Researcher: The site on this DUF1871 domain-containing protein sets exposed aromatic and methionine side chains among acidic ones. How does a minibinder cover the greasy groups while accommodating the charges beside them?

The target is: MGTYEKMIEVVKNWDPFQMGPEFYETEASDVVNVISVFDDPKYIAKKIQHIYFMSFEEVPALEKCEKLAVELLVIKEGGSCSL

The 94-residue starting binder is: SLDRERRLAEIAARRTVMRSIYDAVLANAERFSPDLDSPENEAVGEELLRELLPGFSPEEKAAAESMVEQGLKLAVDEEGAIIFYVGDKVVRVN

Modelled complex:
């Protein structure tokens, strides 16, 4: 499983609104694209909030979005990330 | 399964409408002020929706109408971020 596919599965299974992973295929693609472009977890967290708002008119808590961003950045870089 | 398929279709329709509105506001950002209650912002928003509606499917039109009934308001702040108000939620998107 490649890095892209691993990140997609992480985002789908994150399931912030407890609906199941099948509801987040579009959002997972968008989040992974943001991860490919940016490296700042706080900025990425705001982008994650925007992605979910545009689809669900709800935002996950900013702190949770930041934790997801850090996890994805670790996967992208193939190493550990301290926060 | 039928309930799941219905929910997925409803979410897809709302996603398309929200993203179309976002793109239209972004393309017309200079016409919006930061004030969510601005009559000028309301008029521009109504114009943009009127231009978008013919391209929407019946489900997407229903979603757009529901957002208007929920009190959809749009603004662009001094930093160029788009502000959405829908269903008692305000989100700043940039």
């Amino acid at each position: 499983m490649g890095t892209y596919e691993k990140m997609i599965e992480v985002v789908k299974n994150w399931d912030p609104f407890q609906m199941g992973p099948e509801f987040y295929e579009t959002e997972a693609s968008d989040v992974v694209n943001v991860i490919s472009v940016f490296d700042d977890p706080k900025y990425i967290a705001k982008k994650i909030q925007h992605i979910y708002f545009m689809s669900f008119e709800e935002v996950p808590a900013l702190e949770k979005c930041e934790k997801l961003a850090v996890e994805l950045l670790v996967i992208k870089e193939g190493g550990s990330c301290s926060l | 399964s039928l309930d799941r398929e219905r929910r997925l279709a409803e979410i897809a329709a709302r996603r398309t409408v929200m993203r179309s509105i976002y793109d239209a506001v972004l393309a017309n950002a200079e016409r919006f002020s930061p004030d969510l209650d601005s009559p000028e912002n309301e008029a521009v928003g109504e114009e943009l929706l009127r231009e978008l509606l013919p391209g929407f499917s019946p489900e997407e039109k229903a979603a757009a109408e529901s957002m208007v009934e929920q009190g959809l308001k749009l603004a662009v702040d001094e930093e160029g971020a788009i502000i959405f108000y829908v269903g008692d939620k305000v989100v700043r998107v940039n």

Modeller: Each structure and effect here is computed rather than measured, based on how a structure prediction rates the interface. Every candidate is compared with the incumbent, the best design so far.

Researcher: What does K89T do, on the binder's third strand?

Modeller: It is predicted to diminish binding sharply. K89 rests against target E58, and with threonine the binder cannot be placed reliably. Losing that contact may matter in this background.

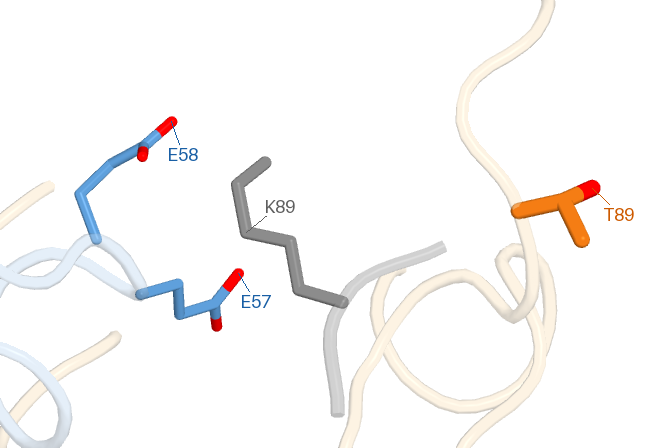
K89T overlaid on the earlier pose near target E57 and E58, with the old side chain gray, the new one orange and target residues blue. Here and below, any dashes link polar atoms that lie close in one sampled model; the discussion ignores those that don't recur across predictions.

Researcher: And M18F, in the first helix?

Modeller: That scores below the incumbent. Binder M18 lies against target F53 and M54, whereas the candidate has no dependable pose. A rigid ring may fit less well than flexible methionine.

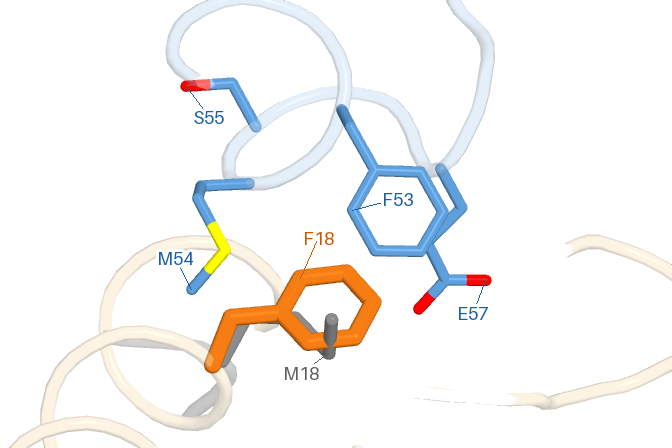
M18F overlaid on the earlier pose, with target F53, M54, S55 and E57.

Researcher: What about Y85Q, on the second strand?

Modeller: The modelled interface improves, making this the incumbent. Neither side chain touches the target consistently, but binder R15 gains a hydrogen bond to target T26, and binder M18 reaches target E57. The effect is presumably indirect.

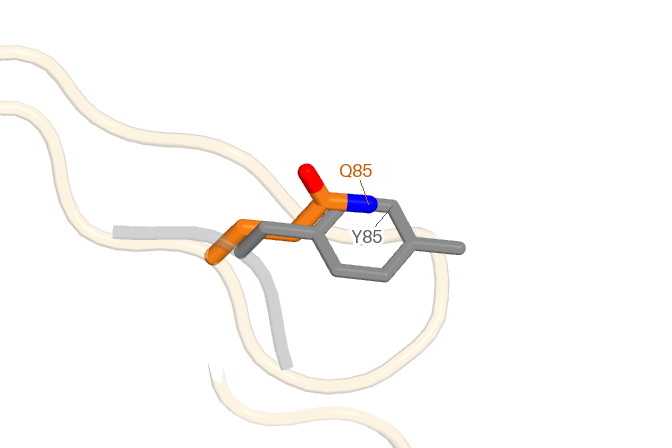
Y85Q, with no target residue close enough to draw.

Researcher: How does V93F fare, on the third strand?

Modeller: It is predicted to be neutral and is not kept. Valine meets target H50, and phenylalanine adds target F53 and M54. However, binder M18 loses target E57 and binder F84 loses target M54, which may cancel the gain.

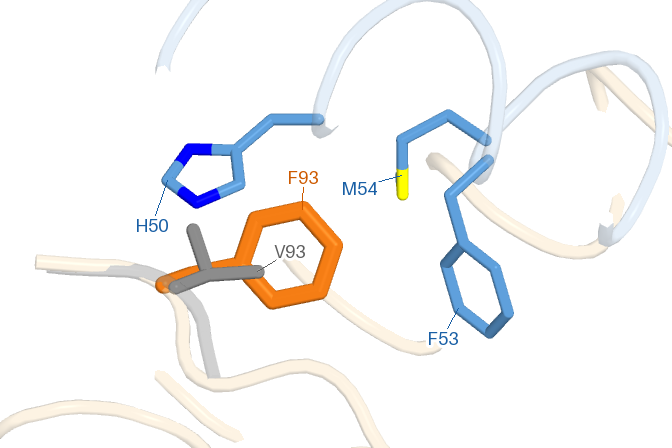
V93F beside target H50, F53 and M54.

Researcher: Suppose the mutation is K89I?

Modeller: It is expected to hurt badly. In the incumbent, K89 forms a salt bridge with target E58. Isoleucine trades that for nonpolar contact with target F53 and V59, and binder R15 loses its hydrogen bond to target T26. The new packing apparently does not compensate.

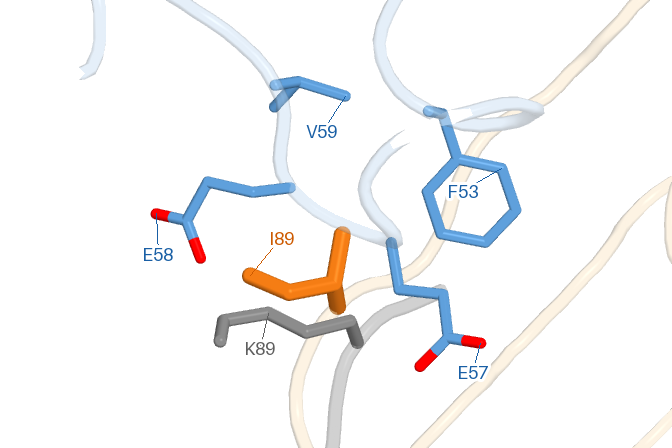
K89I among target F53, E57, E58 and V59.

Researcher: And isoleucine in the first helix, M18I?

Modeller: That candidate scores far below the incumbent. Methionine spans target F53, M54 and E57, while isoleucine yields no trustworthy placement. Its shorter, branched chain probably cannot match that reach.

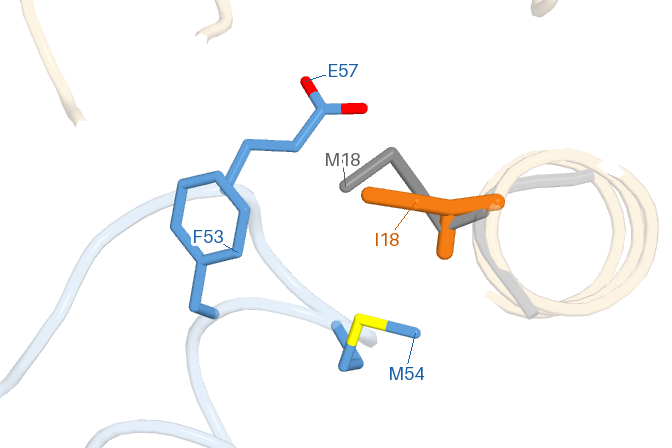
M18I with target F53, M54 and E57.

Researcher: What does K89T do with Y85Q present?

Modeller: Here it is predicted to boost binding, and it is carried forward. Threonine gives up the salt bridge to target E58 and settles against target F53, while binder M18 loses target E57. The contacts do not explain the reversal, but the same mutation was strongly unfavorable before Y85Q, so background matters.

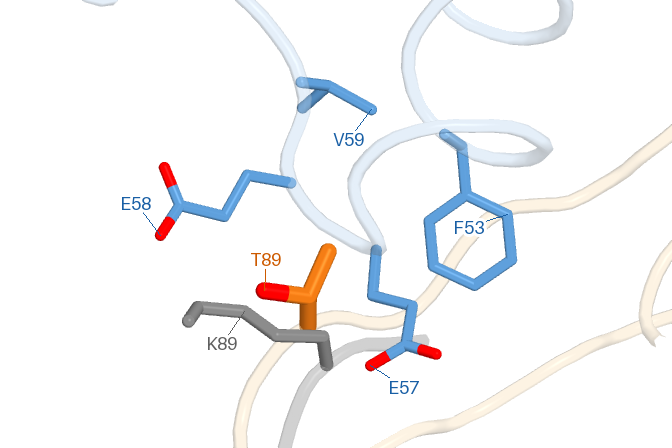
K89T with target F53, E57, E58 and V59.

Researcher: How about E59A, in the binder's third helix?

Modeller: It scores level with the incumbent, which stays. Neither glutamate nor alanine holds a contact with the target, consistent with the lack of change.

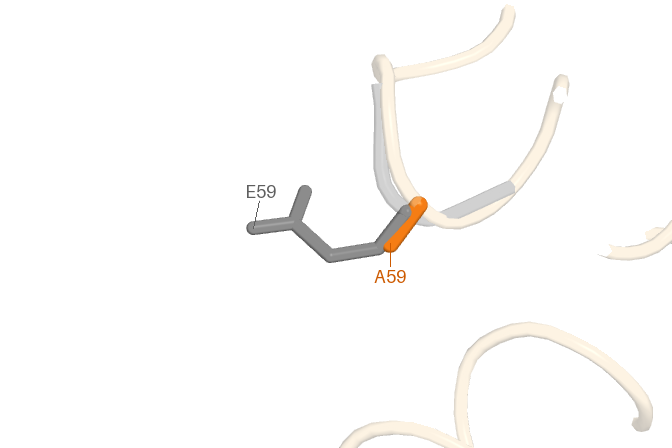
E59A, with no target residue near enough to show.

Researcher: What happens with M18Y?

Modeller: The modelled interface deteriorates. Tyrosine retains target F53 and M54 and adds packing and a hydrogen bond with target H50. Nearby, binder I11 shifts from target F23 to S55, and target M54 gains binder R15 but loses binder Y22. The ring may disturb its neighbours more than its new bond is worth.

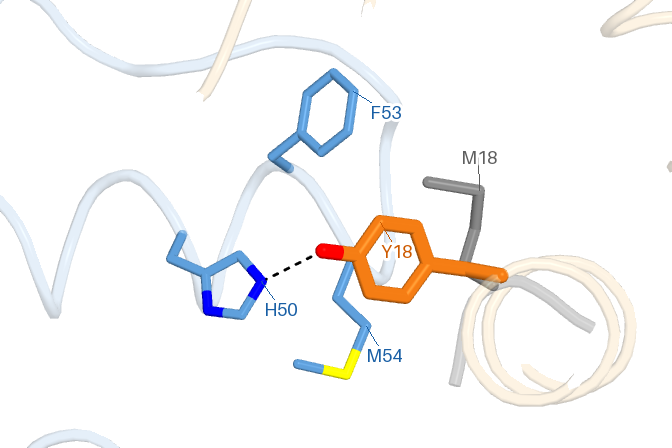
M18Y beside target H50, F53 and M54.

Researcher: And T89H+V91F, together on the third strand?

Modeller: The pair is predicted to be strongly deleterious. Binder T89 and V91 both lean on target F53, and their replacements leave the binding pose uncertain. Crowding is plausible, but neither mutation can be blamed alone.

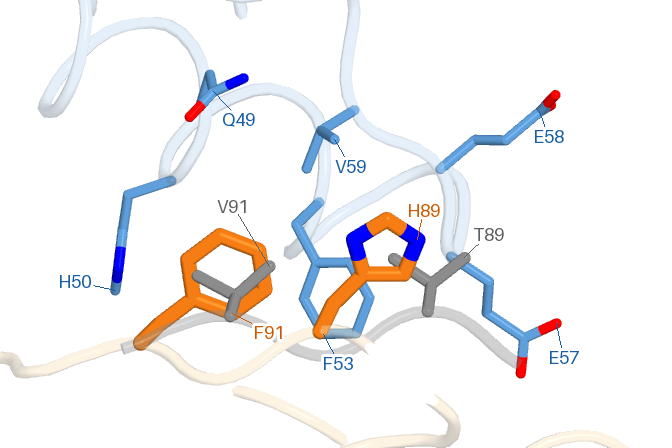
T89H+V91F with target Q49, H50, F53, E57, E58 and V59.

Researcher: What about V86H, on the second strand?

Modeller: It is expected to make little difference and is not adopted. Histidine touches target F53 and E57 just as valine does. Binder T89 picks up target V59, without evident benefit.

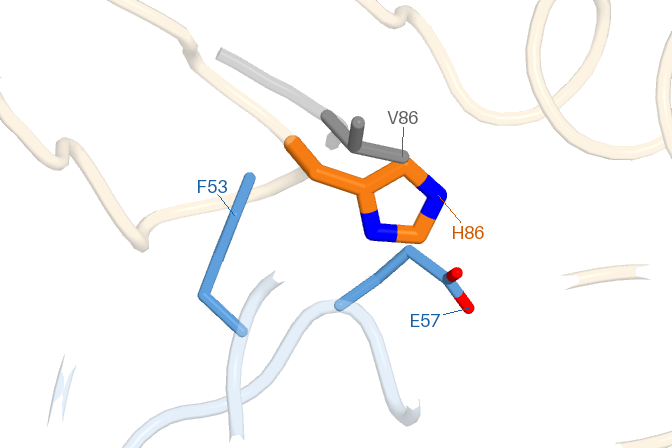
V86H next to target F53 and E57.

Researcher: How does Q70I do, in the third helix?

Modeller: It is predicted to diminish binding. Both side chains only graze target E57, and binder V91 gains target H50, so the contacts offer no clear cause. A hydrocarbon may be a poorer neighbour for the carboxylate.

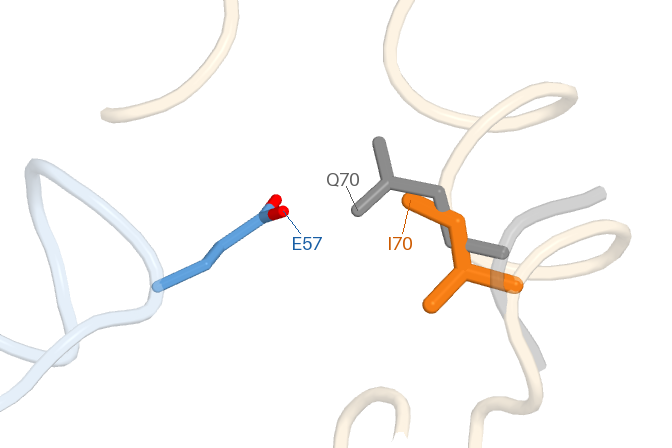
Q70I near target E57.

Researcher: What does V93F do now that the binder carries T89?

Modeller: It is predicted to be beneficial and joins the incumbent. The ring again extends contact from target H50 to F53 and M54. This time binder M18 gains target E57, binder T89 gains target V59, and binder R92 makes a backbone hydrogen bond with target H50. The surroundings now seem able to accommodate the larger group.

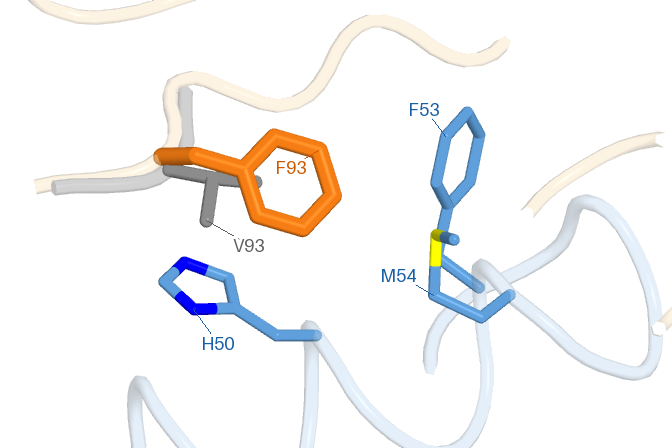
V93F against target H50, F53 and M54.

Researcher: And M18L?

Modeller: Leucine is expected to hurt. It keeps methionine's contacts with target M54 and E57 but loses target F53. Since both are hydrophobic, shape and reach are the likely distinction.

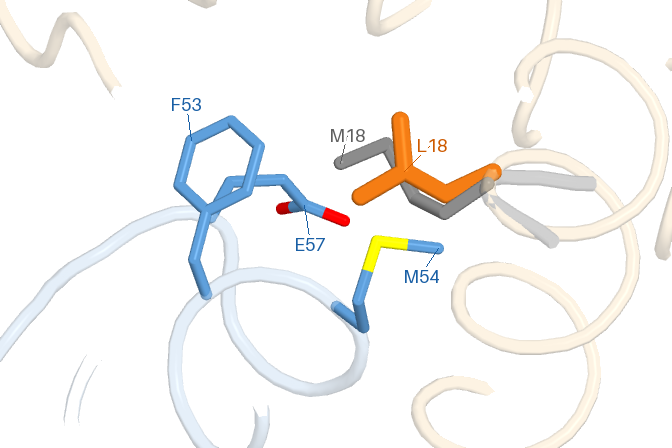
M18L with target F53, M54 and E57.

Researcher: What follows from R15P, in the first helix?

Modeller: The modelled interface deteriorates severely. Arginine forms a salt bridge with target E27, lies along target T26 and S55, and hydrogen bonds to that serine. With proline, no reliable pose emerges. It lacks the charge and hydrogen bond donors, and may also distort the helix.

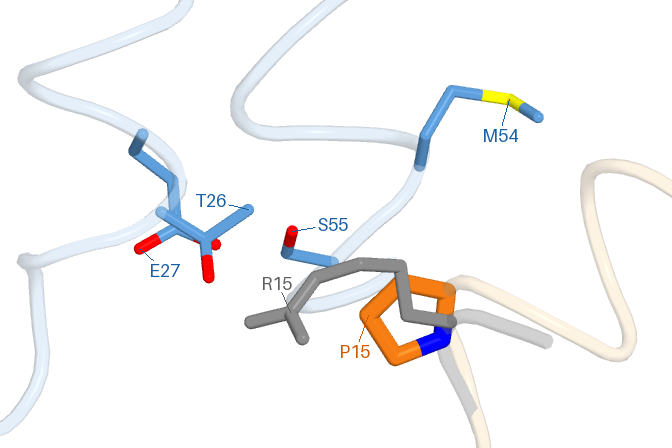
R15P overlaid on the earlier pose, with target T26, E27, M54 and S55.

Researcher: Further along that helix, what about Y22M?

Modeller: It scores far below the incumbent. Tyrosine sits against target M54, which the replacement scarcely reaches. Aromatic faces pair well with methionine sulfur, and that may be what is lost.

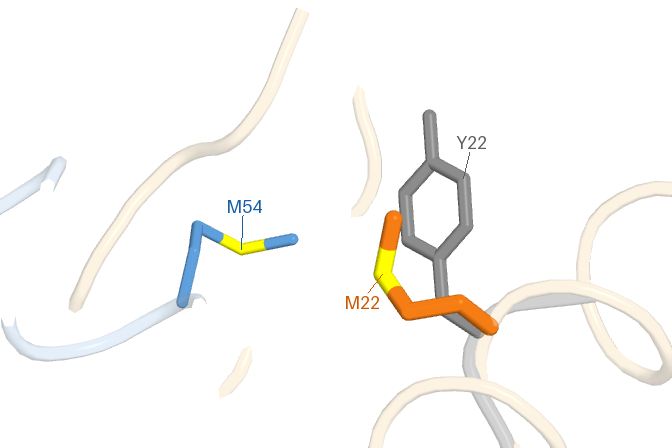
Y22M near target M54, with the old binder overlaid on the new pose.

Researcher: How does R14G+Q70R fare, across the first and third helices?

Modeller: The pair is expected to help, and this candidate becomes the incumbent. Binder R14 had a salt bridge to target E57, while glycine only brushes target M54 and E57. Binder Q70 had no persistent contact, but R70 takes over that bridge. The charge may be better placed from the third helix, though neither mutation is isolated.

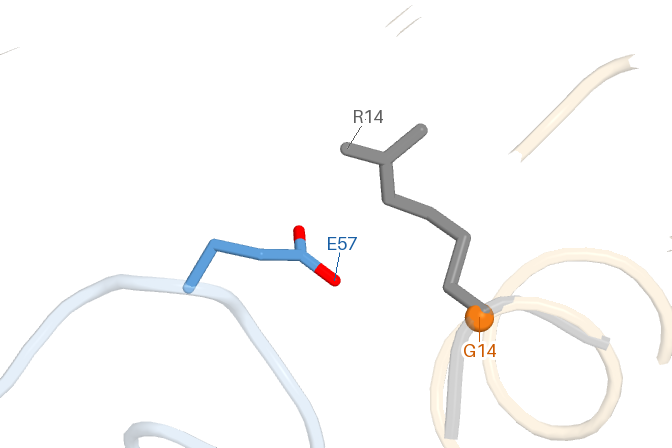
R14G near target E57.

Researcher: And R15S+N94Q, in the first helix and the terminal loop?

Modeller: Together they are predicted to diminish binding greatly. Binder R15 engages target T26, E27 and S55, whereas binder N94 only skims target H50. The candidate cannot be positioned with confidence. Losing arginine is the likelier cause, in line with R15P, but the pair does not separate the effects.

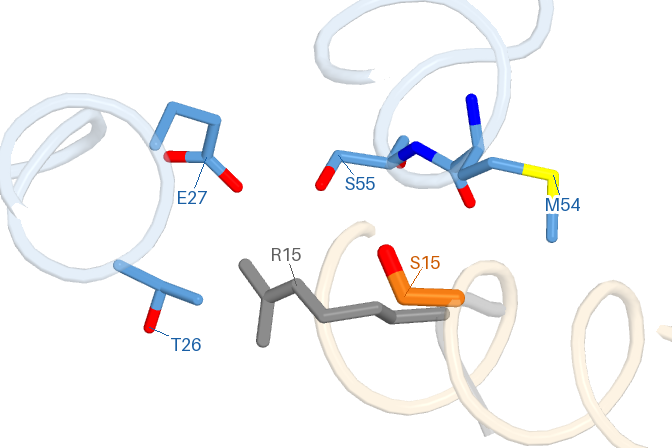
R15S overlaid on the earlier pose, with target T26, E27, M54 and S55.

Researcher: What about I11V, in the first helix?

Modeller: It is predicted to be neutral, so isoleucine stays. Valine keeps the contact with target F56 and adds target F23, while binder L8 gains target E22. Either branched hydrophobic side chain seems adequate.

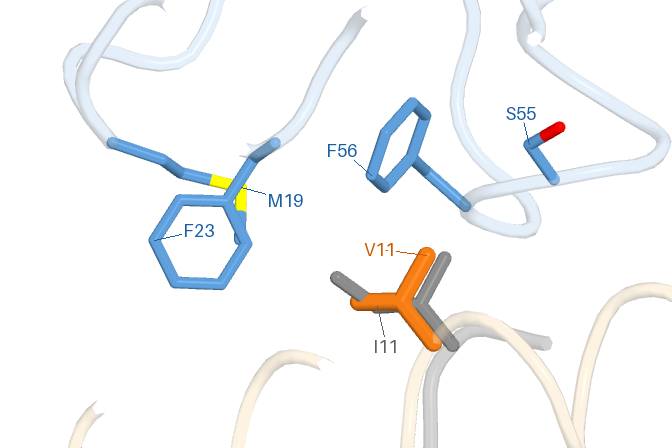
I11V among target M19, F23, S55 and F56.

Researcher: Which design ranks highest overall?

Modeller: The one carrying R14G+Q70R+Y85Q+K89T+V93F. It scores far above the start, and its interface is predicted with confidence.

Its sequence is: SLDRERRLAEIAAGRTVMRSIYDAVLANAERFSPDLDSPENEAVGEELLRELLPGFSPEEKAAAESMVERGLKLAVDEEGAIIFQVGDTVVRFN

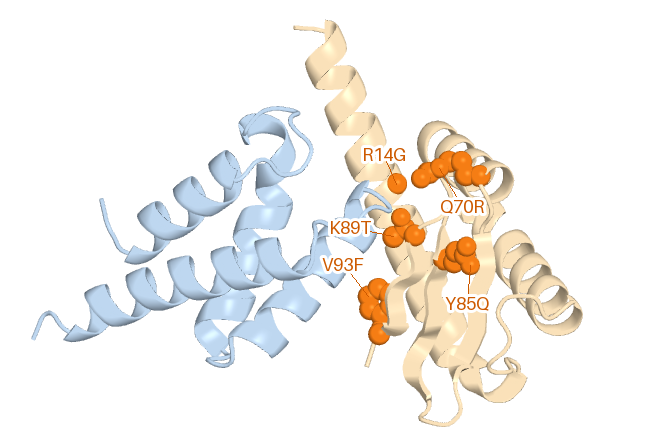
The whole final complex, with the target pale blue, the binder pale orange and side chains that differ from the start as orange spheres.

Researcher: So what does this target want from a binder?

Modeller: The predictions favor closely fitted cover for target F53 and M54: flexible methionine at binder position 18, aromatic rings at 22 and 93, and compact side chains at 89 and 91. Target F23 and F56 are covered by the start of the first helix, where position 11 accepts isoleucine or valine. For the acidic groups, the favored arrangement has binder R15 facing target E27 and binder R70, introduced with G14, facing target E57.

They disfavor rings or branched chains at binder position 18, methionine at 22, isoleucine at 70 or 89, enlarging 89 and 91 together, and both candidates that remove R15. Some preferences are conditional: binder T89 is favored only once Q85 is present, and F93 only once T89 has joined it.